Nanobody binding at the N-terminal segment of a gamma carbonic anhydrase family protein

The site on this gamma carbonic anhydrase family protein from Actinomycetota is mostly loop. Small hydrophobic residues and prolines lie among polar side chains and exposed peptide groups, so a binder must cover nonpolar surface while compensating the polar atoms it takes out of water. All structures and binding effects described here are predictions and may be mistaken.

Target sequence: MAVYALGDQVPDLHPSAYVHPQATVIGSVVLGAGASVWPGAVLRGDYGTITVGARTSVQDGTVVHTRRYATGLTLLRS

Starting nanobody sequence: EVQLVESGGGLVQPGGSLRLSCAASDYLDSSYVVGWYRQAPGKGREFVAAITYRGRTNYADSVKGRFTISRDNSKNTVYLQMNSLRAEDTAVYYCAARRITSITYKYWGQGTQVTVSS

The predicted pose of the binder on its target:
């Protein structure tokens, strides 16, 4: 299972987003329309929110997490 | 394993409204996308709308502004409110579900008929 709640922090996914079975999405993560998360990638939104913008691809093996004093991250396709 | 049961179909005049319901046998948590598809006689199955656990939605262009998908997680039920119905909306409407890790919908209901005619 690639998508996990962290207590009350439940990922907020657009219906057109895709998460590869070997990727990991935990807690406060927002995936926009057409966003994708690829094998080995880990997105962990525990202390804050990770936002993956529309049509943004989180490439293989990418690791993103929040910290106590850095509570928001936004990933955008470029 | 996941069983989906649609209800609420029927005969309605053009301009009328219907509300479809989709009840699921297993709790559809945040790893699922639930949607509605429709199939008119002699045509292929067509996407209508989809919704995720937190309530994000997607609609086919042909139904935007007229149809609203919603869900009640406490009842494990997804709804399709269909307003301003037209003859071309006549079809069998299917509830479907997929995991977010799958590109294909693997769980399908039996369908409910919606007929729009004068």
């Amino acid at each position: 299972m690639a998508v996990y709640a962290l207590g009350d922090q439940v990922p907020d996914l657009h219906p057109s987003a895709y998460v590869h079975p070997q990727a990991t999405v935990i807690g406060s993560v927002v995936l926009g329309a057409g966003a994708s998360v690829w094998p080995g990638a880990v997105l962990r939104g525990d202390y804050g929110t990770i936002t993956v913008g529309a049509r943004t691809s989180v490439q293989d093996g990418t690791v993103v997490h929040t910290r106590r004093y850095a509570t928001g991250l936004t990933l955008l396709r470029s | 394993e996941v069983q989906l049961v649609e209800s609420g179909g029927g005969l309605v005049q053009p301009g009328g409204s219907l509300r479809l319901s989709c009840a699921a046998s297993d709790y559809l948590d945040s790893s699922y996308v639930v949607g509605w598809y429709r199939q008119a006689p002699g045509k292929g199955r067509e996407f209508v709308a989809a919704i995720t656990y937190r309530g994000r939605t997607n609609y086919a262009d042909s139904v935007k502004g007229r149809f609203t998908i919603s869900r009640d997680n406490s009842k494990n039920t997804v709804y399709l409110q269909m307003n301003s119905l037209r003859a071309e909306d006549t079809a069998v409407y299917y509830c479907a579900a997929r995991r977010i890790t799958s590109i294909t919908y693997k769980y399908w209901g039996q369908g409910t008929q919606v007929t729009v005619s004068s």

Numbering is sequential along each chain and follows no antibody scheme. Initially, the nanobody's CDR2 loop lies along target residues Val10 to Pro15, CDR3 reaches from Leu13 to Pro21, and Val33 of CDR1 rests on target Pro15. Each round changes the parent, the best nanobody so far, and is judged against it.

Round 1 makes the change Arg56→Met, and predicted affinity falls sharply. In the parent, this CDR2 arginine forms a salt bridge with target Asp12 and lies against Leu13 and His14. The variant has no reliable pose. Methionine offers a long flexible chain without a charge, which suggests that nonpolar contact alone is insufficient here.

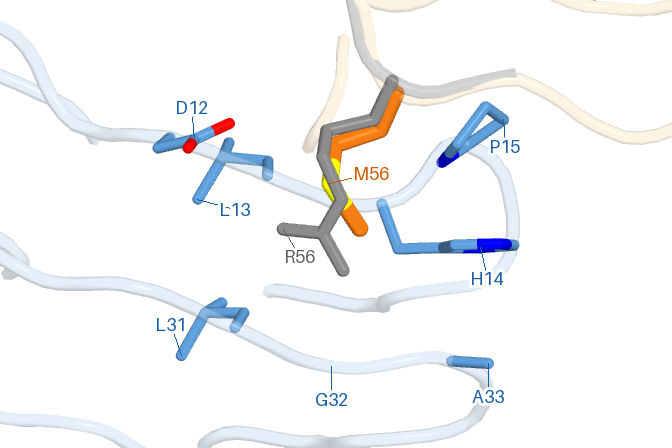
Arg56→Met, overlaid on the parent's pose near target Asp12, Leu13 and His14, with the old side chain gray, the new one orange and target residues blue. The close-ups each come from a single predicted structure, whose polar contacts are dashed; a bond that most other predictions lack is treated as absent in the text.

In round 2, Ile100→Leu underperforms badly in silico. The CDR3 isoleucine sits against target Leu13, Ala17 and Val19, whereas the leucine variant cannot be placed with confidence. The two side chains are hydrophobic isomers, so this patch is probably sensitive to shape.

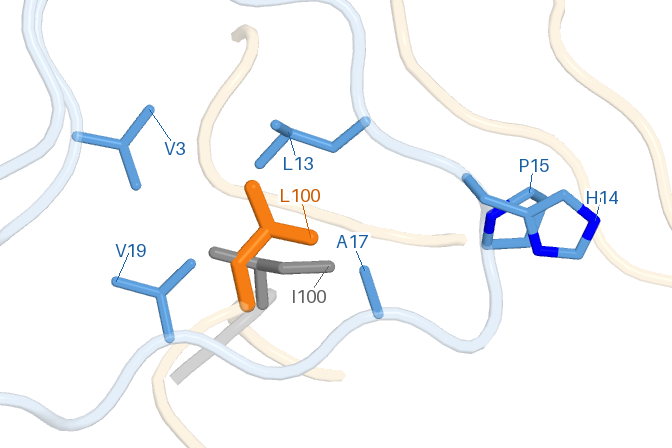
Ile100→Leu beside target Leu13, Ala17 and Val19.

Round 3 tests Arg56→Gly, with a large fall in predicted affinity. Glycine removes both the charge that pairs with target Asp12 and the chain that covers Leu13 and His14, and no dependable pose remains. Added loop flexibility may compound the loss.

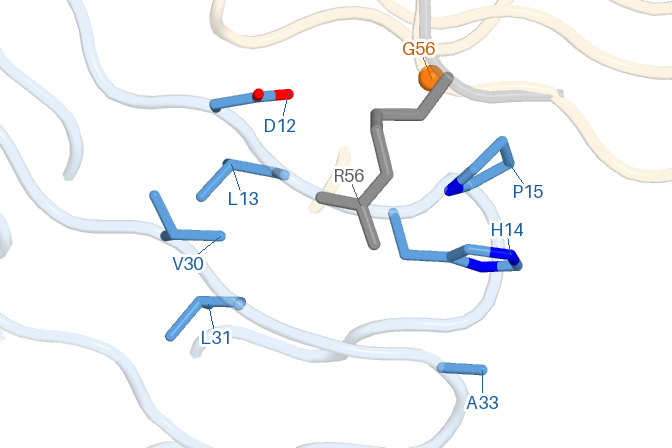
Arg56→Gly near target Asp12, Leu13 and His14.

Round 4 combines Ala50→Met and Thr52→Ile, and the pair underperforms by a wide margin in silico. Both original CDR2 residues contact target Pro15, and Thr52 also touches Leu13 and hydrogen-bonds to its backbone. The variant's placement is uncertain. Larger side chains may crowd the proline, although neither change can be singled out.

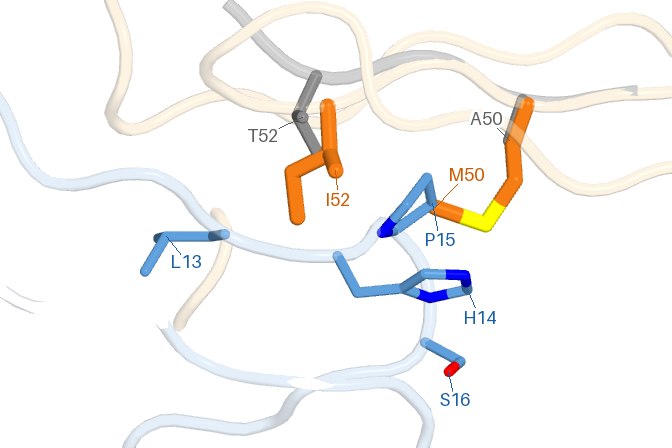
Ala50→Met and Thr52→Ile, overlaid on the parent's pose near target Leu13 and Pro15.

With Arg54→Asn, Arg98→Trp and Thr101→Arg in round 5, predicted affinity falls steeply. In the parent, Arg54 of CDR2 and Arg98 of CDR3 hydrogen-bond to the target backbone at Val10 and Pro15, respectively, while Thr101 meets Val19 and Pro21. No credible pose emerges. Replacing both long donors and putting a charge beside nonpolar surface could each contribute.

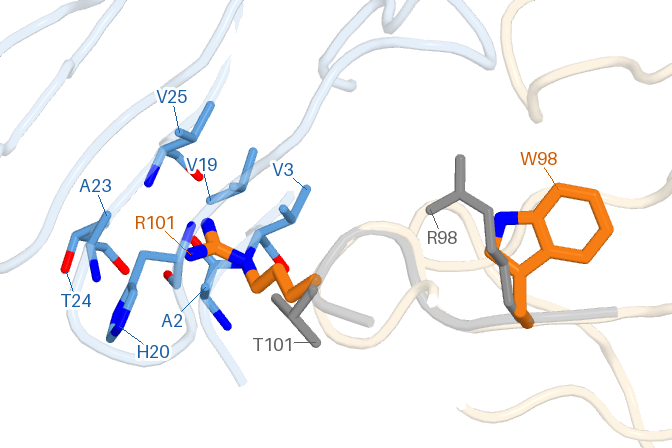
Arg98→Trp and Thr101→Arg, overlaid on the parent's pose, with target Val3, Val19 and His20.

Round 6 introduces Thr57→Ser, and predicted affinity rises. The backbone of this CDR2 threonine hydrogen-bonds to target His14, whereas serine only grazes His14 and Pro15. Elsewhere, nanobody Ser31 gains contact with target Met1. These shifts do not clearly explain the benefit of removing a methyl group. The Ser57 variant becomes the parent.

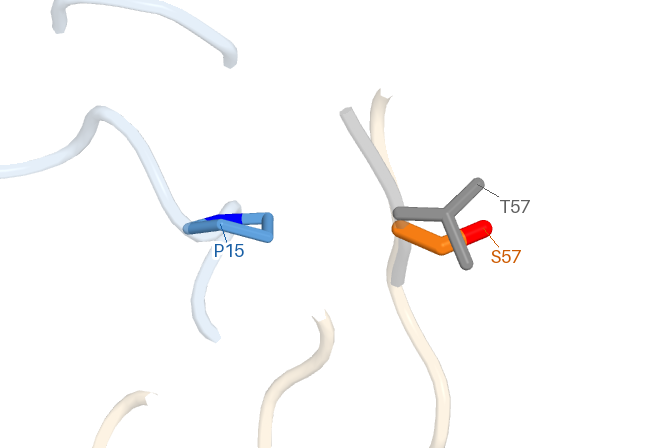
Thr57→Ser beside target Pro15.

In round 7, Tyr53→Lys, Arg54→Glu and Arg56→Gln together underperform severely in silico. The original CDR2 residues cover target Val10 and Asp12 to His14, and the variant lacks a trustworthy pose. Losing the salt bridge and placing glutamate near Asp12 plausibly turns attraction into repulsion, but the individual effects are unresolved.

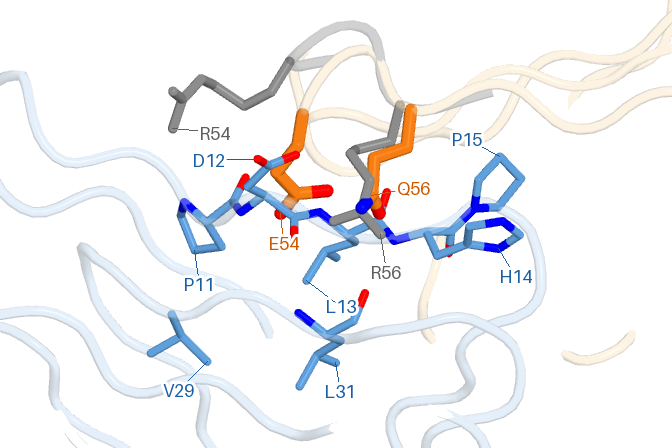
Arg54→Glu and Arg56→Gln, overlaid on the parent's pose near target Pro11, Asp12 and Leu13.

Round 8 pairs Tyr53→Leu with Arg56→Gly, and predicted affinity falls far below the parent's. Leu53 fails to keep the tyrosine's contact with target Val10, and Gly56 merely brushes Pro15, with no salt bridge to Asp12. Nanobody Asn58 loses target Pro15, Ser31 shifts from target Met1 to Val3, and Gly55 gains a backbone hydrogen bond to target Asp12. Given round 3, the missing arginine could account for the fall.

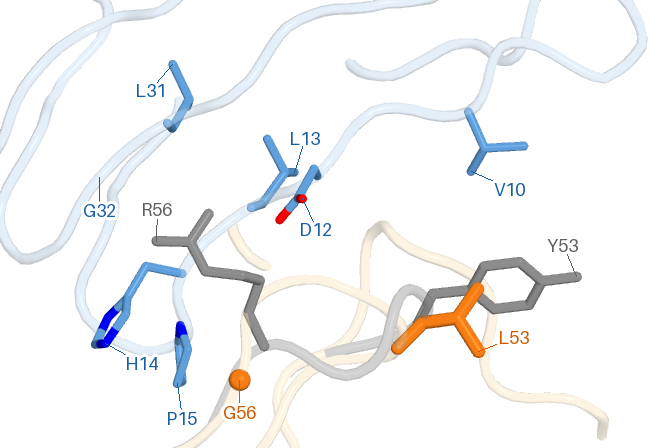
Tyr53→Leu and Arg56→Gly with target Val10, Asp12 and Pro15.

Round 9 changes Ser102→Asp and Ile103→Arg in CDR3, and the variant underperforms greatly in silico. In the parent, Ile103 rests on target Tyr18 and Ser102 just reaches it. Now Arg103 lies against target Tyr47, and Asp102 has no stable partner. Nanobody Thr101 and Ser31 also lose target Val19 and Met1, respectively. The binder appears displaced, for reasons the contacts leave open.

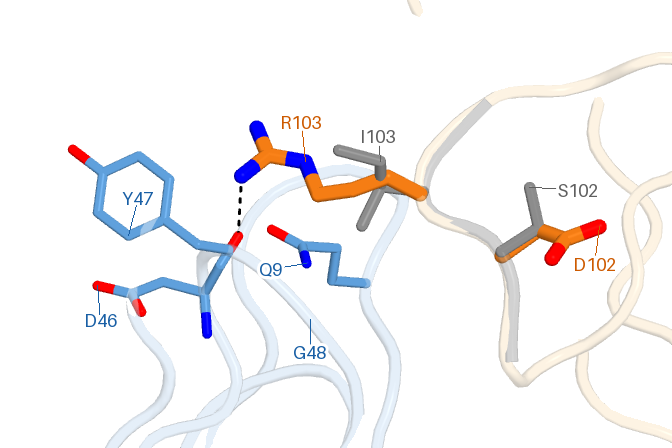
Ser102→Asp and Ile103→Arg, with the parent overlaid on the new pose, near target Asp46 and Tyr47.

Round 10 combines Asn58→Asp with Ile103→Arg, and predicted affinity rises. The partners are unchanged: residue 58 in CDR2 contacts target His14 and Pro15, and residue 103 contacts Tyr18. A carboxylate may suit the neighboring histidine, and arginine can lie along an aromatic ring, but neither change is tested alone. Arg103 evidently need not cause the displacement seen in round 9. Both changes enter the parent.

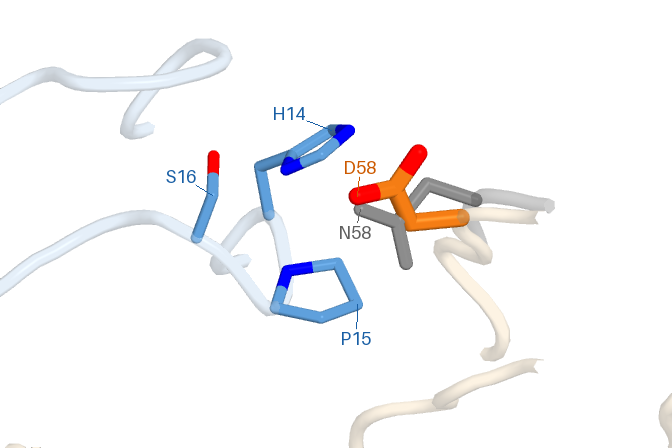
Asn58→Asp beside target His14, Pro15 and Ser16.

Arg54→Lys, in round 11, leaves predicted affinity about level. Lysine keeps the contacts with target Val10 and Asp12 but drops the hydrogen bond to the Val10 backbone. That bond seems dispensable when a long, positive side chain remains near the aspartate. The parent retains Arg54.

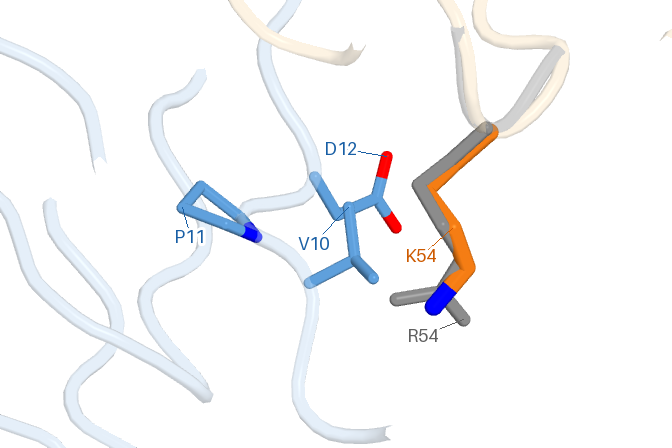
Arg54→Lys beside target Val10, Pro11 and Asp12.

Round 12 brings Ser30→Val, Thr52→Leu and Ile100→His, and predicted affinity falls heavily. In the parent, Ser30 of CDR1 skims target Val3, Val10, Pro11 and Leu13, and Thr52 bonds to the Leu13 backbone. Ile100 occupies its hydrophobic patch and by now shares a backbone hydrogen bond with target Val19. The variant yields no convincing pose. Crowding at 52 and polarity at 100 are both possible causes.

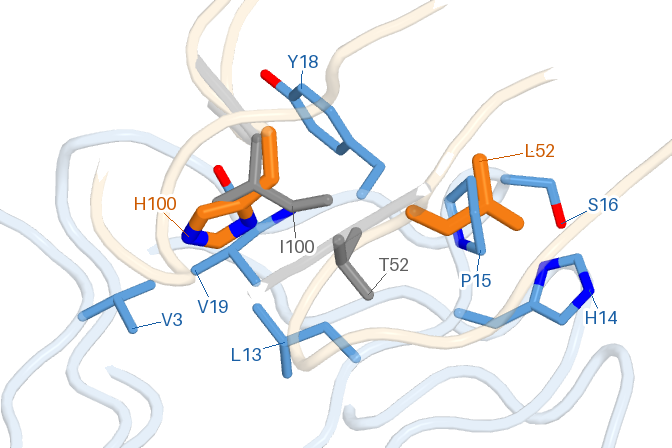
Thr52→Leu and Ile100→His, overlaid on the parent's pose near target Leu13, Pro15 and Val19.

In round 13, the set Val33→Ser, Tyr53→Phe and Arg99→His underperforms in silico. Ser33 still meets target Pro15, but Phe53 loses steady contact with Val10, and His99 gives up a faint contact with Met1. Nanobody Thr52 also releases target Leu13, and Asp58 releases Pro15. New hydrogen bonds to the target backbone, from Arg56 to Asp12 and Leu31 and from Arg98 to Ala17, apparently do not compensate. Poorer nonpolar cover of the proline may contribute.

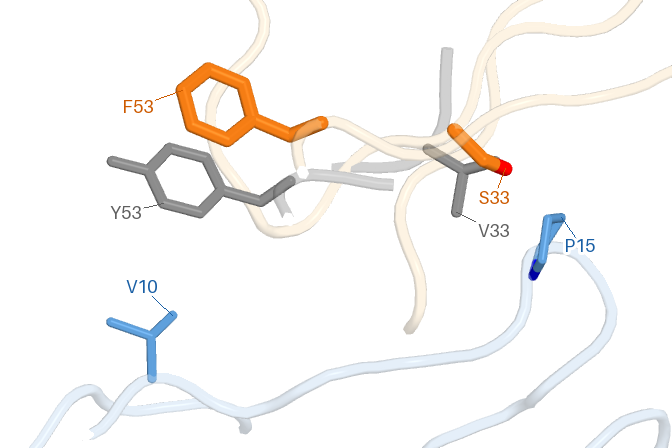
Val33→Ser and Tyr53→Phe with target Pro15 and Val10.

Round 14 tests Ser102→Thr, which performs on a par with the parent in silico. Either residue makes only glancing contact with target Tyr18, so the extra methyl group probably has little to engage. The change is not kept.

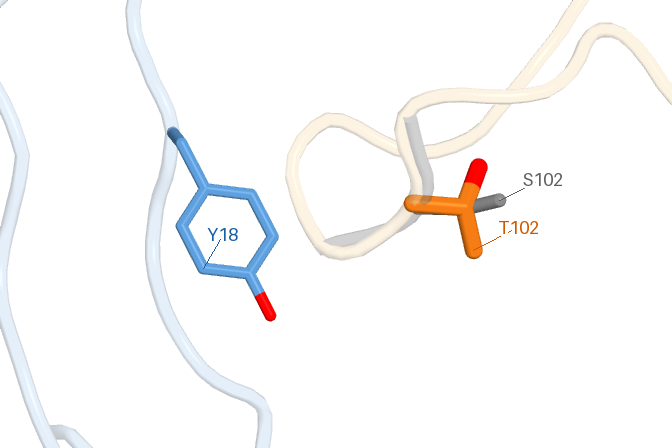
Ser102→Thr beside target Tyr18.

Round 15 combines Ile100→Phe and Ser102→Asp, and predicted affinity is essentially unchanged. Phe100 keeps target Leu13 and the backbone bond with Val19 but loses the packing against Ala17 and Val19. Asp102 stays at the edge of target Tyr18. Arg56 and Arg98 gain the backbone bonds seen in round 13, while Thr52 loses both its bond and its packing with target Leu13, and Tyr53 leaves Val10. Gains and losses may cancel, and the parent stays as it is.

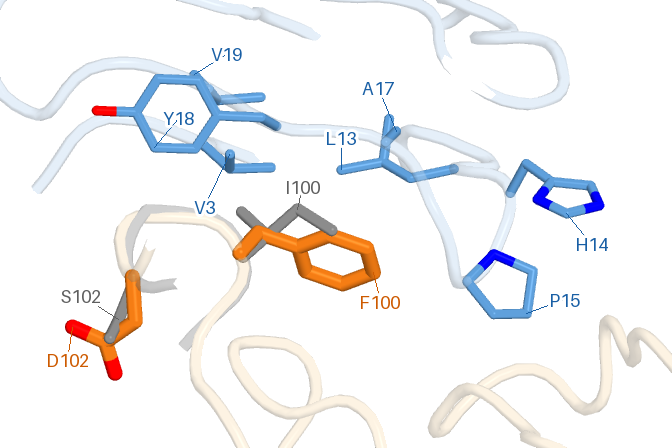
Ile100→Phe and Ser102→Asp with target Leu13, Ala17, Tyr18 and Val19.

With Thr52→Val in round 16, predicted affinity falls markedly. Valine has a similar shape and still contacts target Leu13 and Pro15, but cannot hydrogen-bond to the Leu13 backbone. Nanobody Arg56 loses target Leu13 and gains a bond to the Leu31 backbone. Since round 15 sheds the Thr52 bond without a net penalty, the cost may lie partly in putting a methyl group where a hydroxyl suits the polar surroundings or supports the loop.

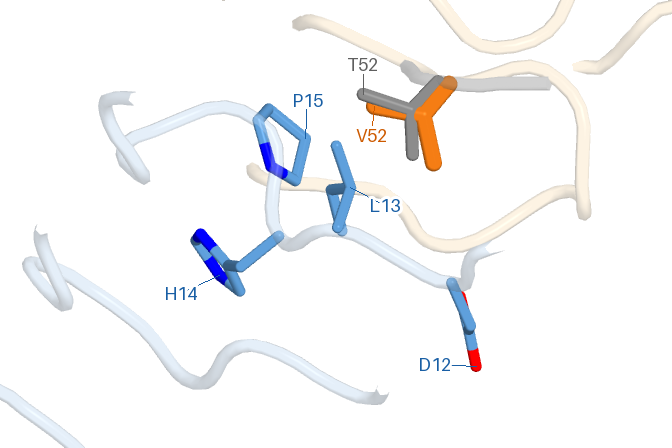
Thr52→Val beside target Leu13, His14 and Pro15.

Round 17 makes Arg98→Leu and Arg103→Tyr, which together underperform substantially in silico. The parent's Arg98 bonds to the backbone of target Pro15, and Arg103 lies on Tyr18. The variant's binding mode is undetermined. Leucine cannot donate a side-chain hydrogen bond, a plausible cause, though the tyrosine may also contribute.

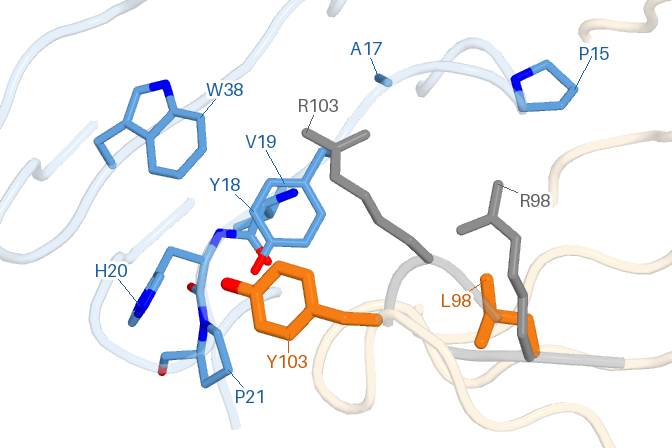
Arg98→Leu and Arg103→Tyr, overlaid on the parent's pose near target Pro15, Ala17 and Tyr18.

Round 18 combines Ser30→Phe, Ile100→Phe and Ser102→Asp, and the variant outperforms the parent in silico. Where Ser30 hardly reaches the target, Phe30 spreads across Val3, Tyr4, Ala5, Val10 and Pro11. Phe100 contacts target Leu13 and Ala17 and keeps the Val19 backbone bond, while Asp102 remains peripheral. Thr52, Tyr53, Arg56 and Arg98 shift as in round 15. That level result differs only at position 30, so the gain can be assigned to Phe30 in this background, probably through burial of nonpolar surface. All three changes are carried forward.

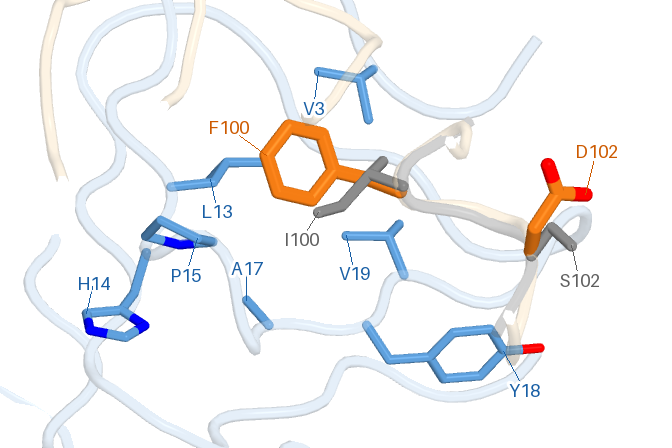
Ile100→Phe and Ser102→Asp, in the variant with Ser30→Phe, near target Leu13, Ala17, Tyr18 and Val19.

In round 19, Phe100→Tyr lowers predicted affinity. Tyrosine preserves the phenylalanine's contacts, adds packing with target Val19 and hydrogen-bonds to the Leu13 backbone. The added contacts do not explain the fall, though stripping water from a hydroxyl in this nonpolar patch may cost more than the bond returns. Phe100 stays.

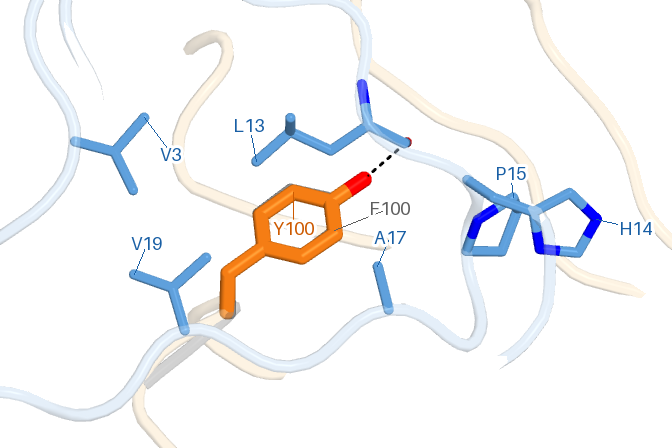
Phe100→Tyr beside target Leu13, Ala17 and Val19.

The best design is that of round 18, carrying Ser30→Phe, Thr57→Ser, Asn58→Asp, Ile100→Phe, Ser102→Asp and Ile103→Arg. Its predicted affinity is far above that of the starting nanobody, and its interface is modelled with confidence.

Final nanobody sequence: EVQLVESGGGLVQPGGSLRLSCAASDYLDFSYVVGWYRQAPGKGREFVAAITYRGRSDYADSVKGRFTISRDNSKNTVYLQMNSLRAEDTAVYYCAARRFTDRTYKYWGQGTQVTVSS

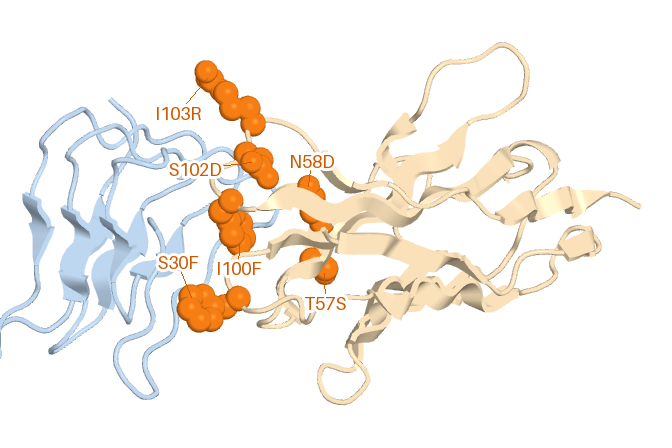
The final complex, with the target pale blue, the nanobody pale orange and side chains that differ from the start as orange spheres.

For this target, the predictions favor well-fitted nonpolar side chains alongside long, positive hydrogen-bond donors. Phenylalanine at nanobody position 30 covers the target surface from Val3 to Pro11, and isoleucine or phenylalanine at 100 fits against Leu13 and Ala17. Arg56 pairs with target Asp12, beside either arginine or lysine at 54. Arg98 bonds to the target backbone at Pro15 and Ala17, although its importance is inferred only from combined changes. Compact Val33, Ala50 and Thr52 surround target Pro15. Ser57 is favored, as is Asp58 near target His14 together with Arg103 on Tyr18, while position 102 has little direct role.

The predictions argue against removing the arginine at 56, replacing Thr52 with a hydrophobic residue, or putting leucine or tyrosine at 100. Combined changes also caution against an acid at 54 and bulk at 50. Neither a conservative substitution nor an extra hydrogen bond guarantees that predicted affinity holds.